Scientist: A lysine on a helix puts a positive charge beside an otherwise largely nonpolar site on a fungal BolA-like protein. How does a nanobody fit there?

The target sequence: MLARLRPRSLRFYSTPSPPSGLSNNERALYQKLAKRFSPTALNVQDVSGGCGDFYAIVIASDEFKGLSKIKQHKLVNSALAEEIKSMHGLQLQTMLPGGK

The starting nanobody: EVQLLESGGGEVQPGGSLRLSCAASGFTFSDYTMSWYRQAPGKQREWVSTINIDGTTYYAESVKGRFTISRDNAKNTLYLQMSSLRAEDTAVYYCAAGRDMIFFGGATLESFMDYWGQGTLVTVKP

Colleague: Mostly through CDR3, whose backbone hydrogen-bonds to target H88, L90 and L92, while binder D100 pairs with that lysine, K69. Every structure and binding change here is a computational prediction, not an observation.

Scientist: What's the likely effect of F to L at position 104 of the binder?

Colleague: Likely a loss in binding. In CDR3, F104 rests against target I84, M87, H88, G89 and L90. This candidate has no reliable pose, so I can only infer that leucine fills that space less well.

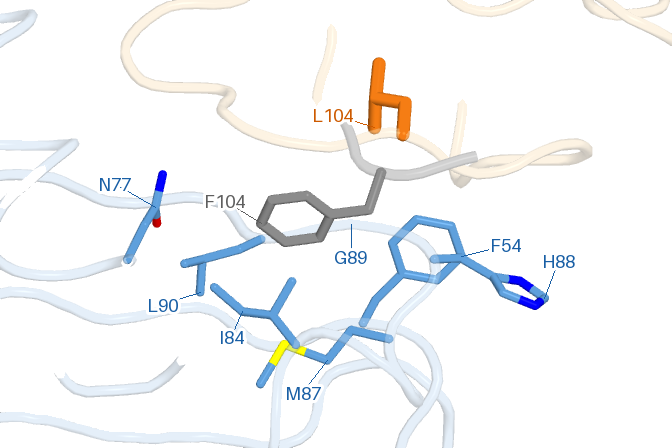
F to L at position 104, overlaid on the baseline pose near target I84, M87 and L90, with the old side chain gray, the new orange and the target blue. Throughout, dashed lines are the polar contacts of just the one model drawn; some don't hold up in repeat predictions, and the text doesn't count them.

Scientist: With I to N at position 102 and F to L at position 104 together, is the complex more or less stable?

Colleague: Less stable, by prediction. Binder I102 contacts target H73 and L92, and polar asparagine may suit them poorly. But the pose is uncertain, and the leucine already hurts alone.

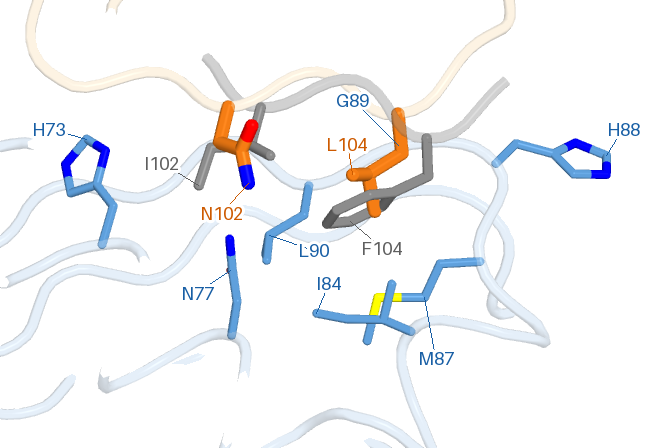
I to N at position 102 and F to L at position 104, near target H73, I84 and L90.

Scientist: Does I to E at position 53 leave binding increased, decreased or unchanged?

Colleague: Increased, in the model, making this the baseline. This CDR2 residue keeps its contact with target I70 and adds a hydrogen bond to H73, which may outweigh binder F112 losing contact with target Q91.

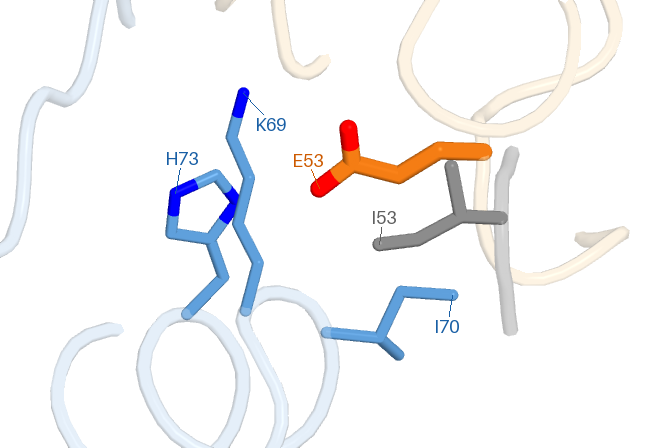
I to E at position 53, near target K69, I70 and H73.

Scientist: Is D to F at position 114 likely to gain or lose affinity?

Colleague: Likely to lose a great deal. D114, in CDR3, has no steady target contact and the candidate has no dependable pose, so contacts don't explain it.

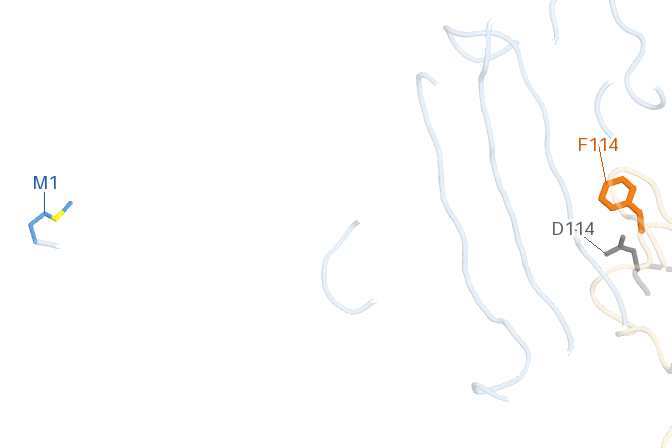
D to F at position 114, with target M1.

Scientist: Does D to Q at position 100 make a better binder than the baseline?

Colleague: No, a far poorer one is predicted. Binder D100 forms a salt bridge with target K69 and touches Q93. Glutamine's placement is unresolved, but a neutral amide cannot keep that charge pairing.

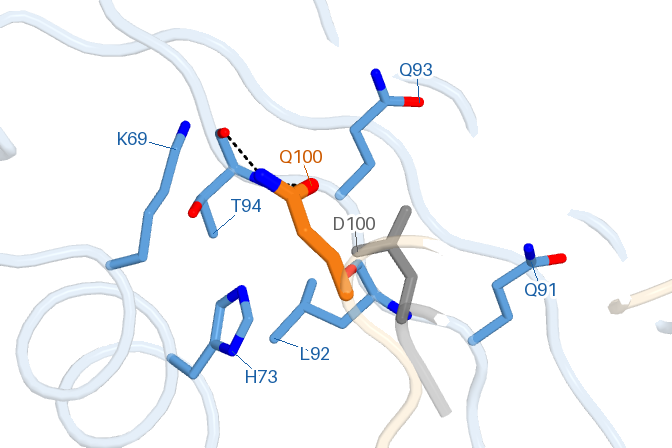
D to Q at position 100, near target K69, L92 and Q93.

Scientist: What's the likely effect of D to V at position 100?

Colleague: Likely a large loss in binding, with no settled pose. Polar and nonpolar replacements both fail, suggesting that the negative charge facing target K69 matters.

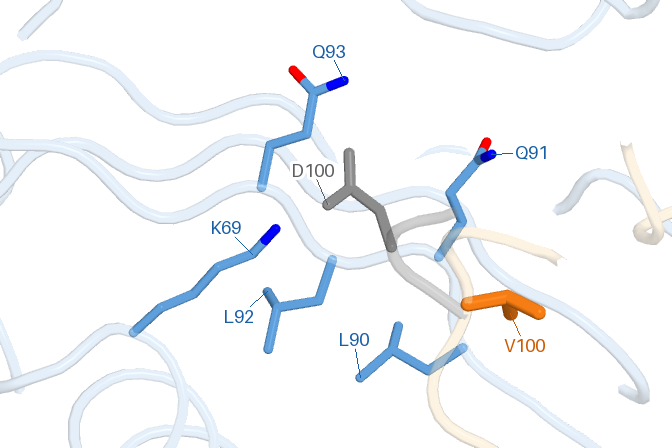
D to V at position 100, overlaid on the baseline pose near target K69, L92 and Q93.

Scientist: Would D to Q at position 31 make the complex more or less stable?

Colleague: Much less stable, as computed. D31, in CDR1, only grazes target K69, and the candidate can't be placed confidently. Charges attract across a gap, so removing this acid may cost more than the light contact suggests.

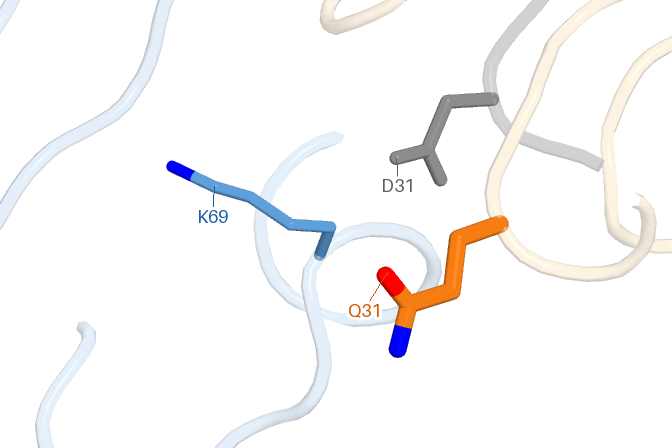
D to Q at position 31, with target K69.

Scientist: How would you classify F to S at position 103 with F to P at position 112?

Colleague: Predicted binding is sharply decreased. In CDR3, F103 brushes target H88 and G89, while F112 lies against V47 and F54. Both rings go, and proline may distort the loop, but the pose is unclear and neither replacement is isolated.

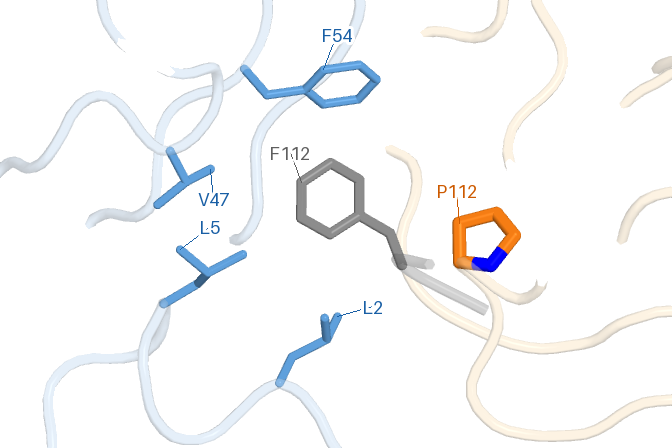
F to P at position 112, overlaid on the baseline pose near target V47 and F54.

Scientist: Should F to V at position 104 gain or lose affinity?

Colleague: It likely loses heavily. No trustworthy pose emerges, but valine is smaller even than leucine and presumably leaves more of the patch around target I84 and M87 uncovered.

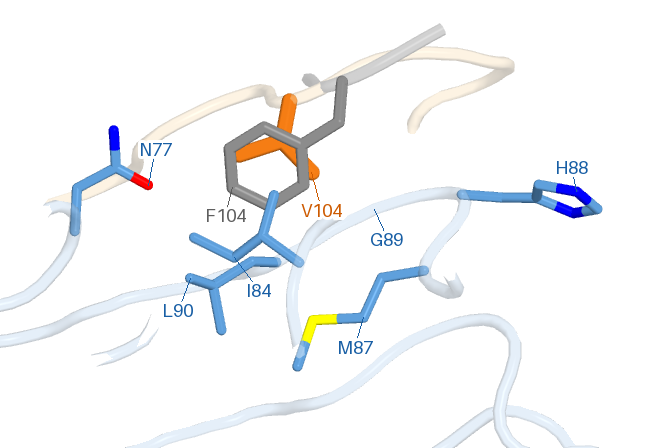
F to V at position 104, near target I84, M87 and L90.

Scientist: Is the binder better with F to Y at position 104?

Colleague: No, they're predicted to be on par, so phenylalanine stays. Tyrosine keeps the old contacts and adds a hydrogen bond to target N77 without evident benefit. The aromatic ring seems to be what counts.

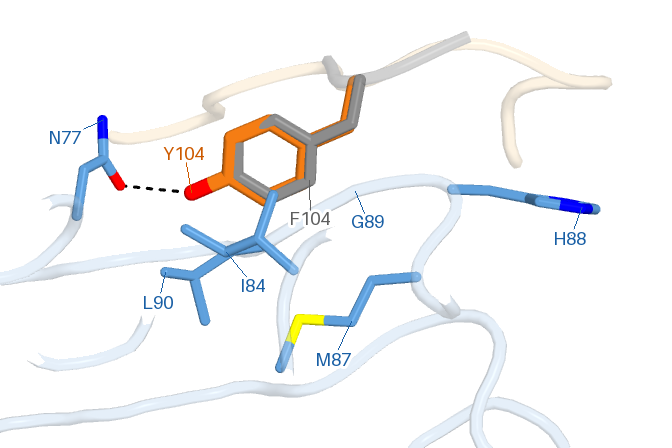
F to Y at position 104, near target N77, I84 and M87.

Scientist: What do you expect from F to V at position 104 plus F to A at position 112?

Colleague: Likely a large loss in binding. The rings covering target I84 and M87, and V47 and F54, disappear, leaving no reliable pose. Valine alone is very damaging, so alanine's share is unknown.

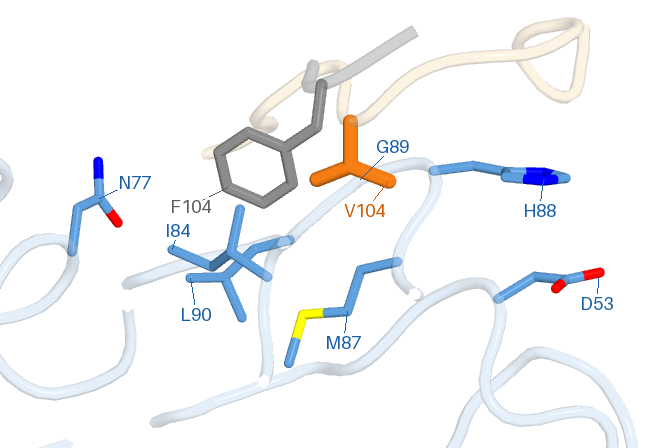
F to V at position 104, overlaid on the baseline pose near target I84, M87 and L90.

Scientist: With E to D at position 53, is the complex more or less stable?

Colleague: Less stable, in the model. Aspartate keeps the charge but is one carbon shorter, and only skims target I70 and H73, losing the hydrogen bond. Reach appears to matter, even though binder D100 gains packing against target L92.

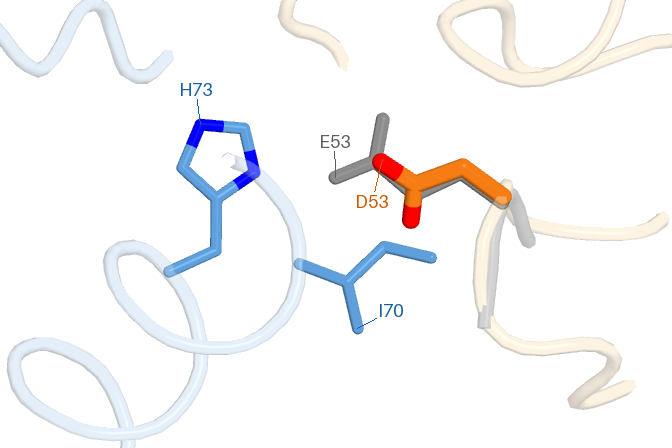
E to D at position 53, near target I70 and H73.

Scientist: Classify E to D at position 53 combined with D to E at position 114.

Colleague: Computed binding is greatly decreased, and the pose is uncertain. The drop exceeds that from shortening residue 53 alone, hinting that binder D114 matters beyond its charge, perhaps for loop shape.

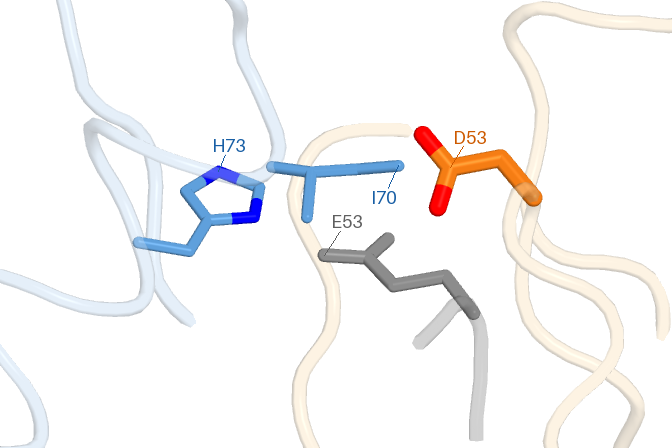
E to D at position 53 in this paired candidate, near target I70 and H73.

Scientist: Is D to Q at position 54 likely to gain or lose affinity?

Colleague: Likely to lose a lot. D54, in CDR2, lightly touches target I70 and K74. Lost attraction to that lysine is plausible, though there is no firm pose to support it.

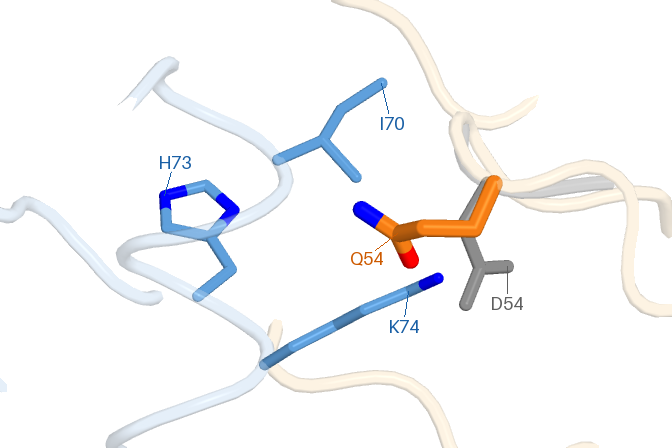
D to Q at position 54, overlaid on the baseline pose near target I70, H73 and K74.

Scientist: Do E to Q at position 53 and I to T at position 102 give a better binder?

Colleague: No, a poorer one is expected, with its placement unresolved. Glutamine removes the charge near target H73, and threonine offers target L92 less nonpolar surface. Either could be responsible.

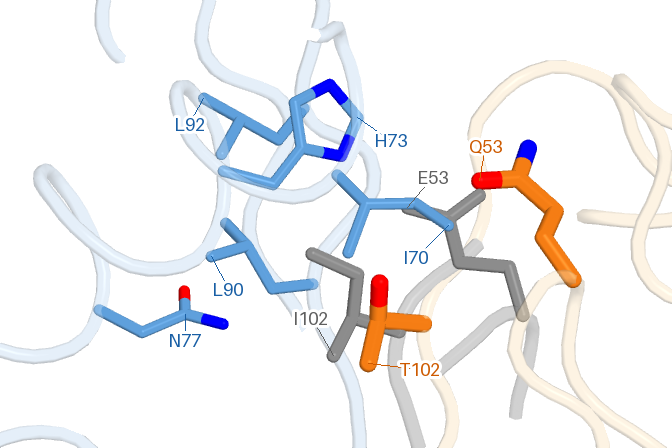
E to Q at position 53 and I to T at position 102, near target I70, H73 and L92.

Scientist: What's the likely effect of M to Y at position 101?

Colleague: Likely a gain in binding, and it becomes the baseline. Methionine sits against target F54, L90 and Q91, whereas tyrosine only brushes them and G89. However, binder G105 gains a hydrogen bond to target H88, binder A107 meets that histidine, and binder F112 reaches target L90. The benefit may come from CDR3 settling differently.

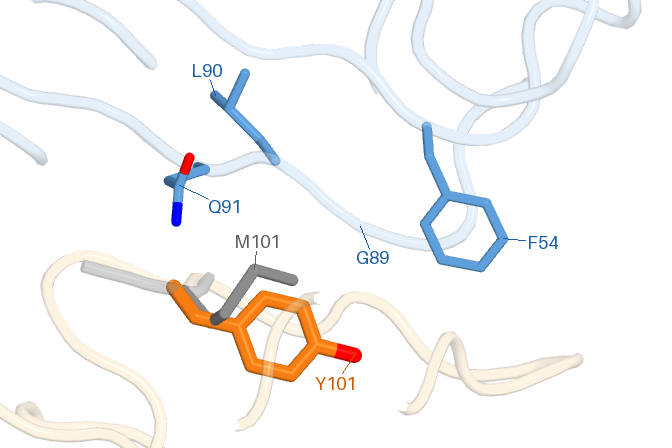
M to Y at position 101, near target F54, G89, L90 and Q91.

Scientist: With E to I at position 53 and T to Q at position 108, is the complex more or less stable?

Colleague: More stable, by prediction, so both carry forward. Isoleucine keeps the contact with target I70 but gives up the H73 hydrogen bond. Residue 108, in CDR3, grazes target F54 before and after. Binder Y101 now rests on target G89, while binder A107 leaves target H88. These contacts don't clearly explain the gain, and neither replacement can be credited alone.

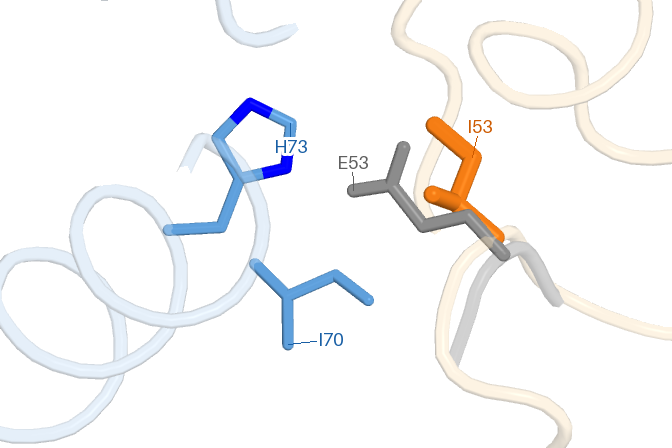
E to I at position 53, near target I70 and H73.

Scientist: Which design is best overall?

Colleague: That one, predicted to bind far better than the start, with a confident interface. Position 53 is isoleucine again, so the net replacements are M to Y at position 101 and T to Q at position 108.

Its sequence: EVQLLESGGGEVQPGGSLRLSCAASGFTFSDYTMSWYRQAPGKQREWVSTINIDGTTYYAESVKGRFTISRDNAKNTLYLQMSSLRAEDTAVYYCAAGRDYIFFGGAQLESFMDYWGQGTLVTVKP

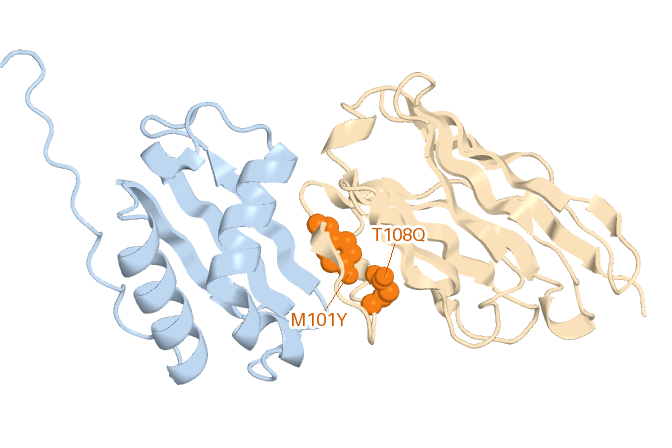
The final complex, with the target pale blue, the binder pale orange and side chains differing from the start as orange spheres.

Scientist: So what does this target want from a binder?

Colleague: The predictions favor a CDR3 whose backbone pairs with target H88, L90 and L92, carrying an acid at 100 for target K69, isoleucine at 102 against target H73 and L92, and phenylalanine or tyrosine at 104 beside target I84 and M87. Tyrosine is preferred to methionine at 101, while binder L109 and F112 cover target F54. Position 53 needs to reach target I70, as isoleucine and glutamate do, and the best design pairs isoleucine there with glutamine at 108.

They also favor keeping the binder's aspartates at 31, 54 and 114, however slight their contacts can look. Avoid neutralizing the acids near the target's lysines or trading CDR3's aromatic rings for small side chains.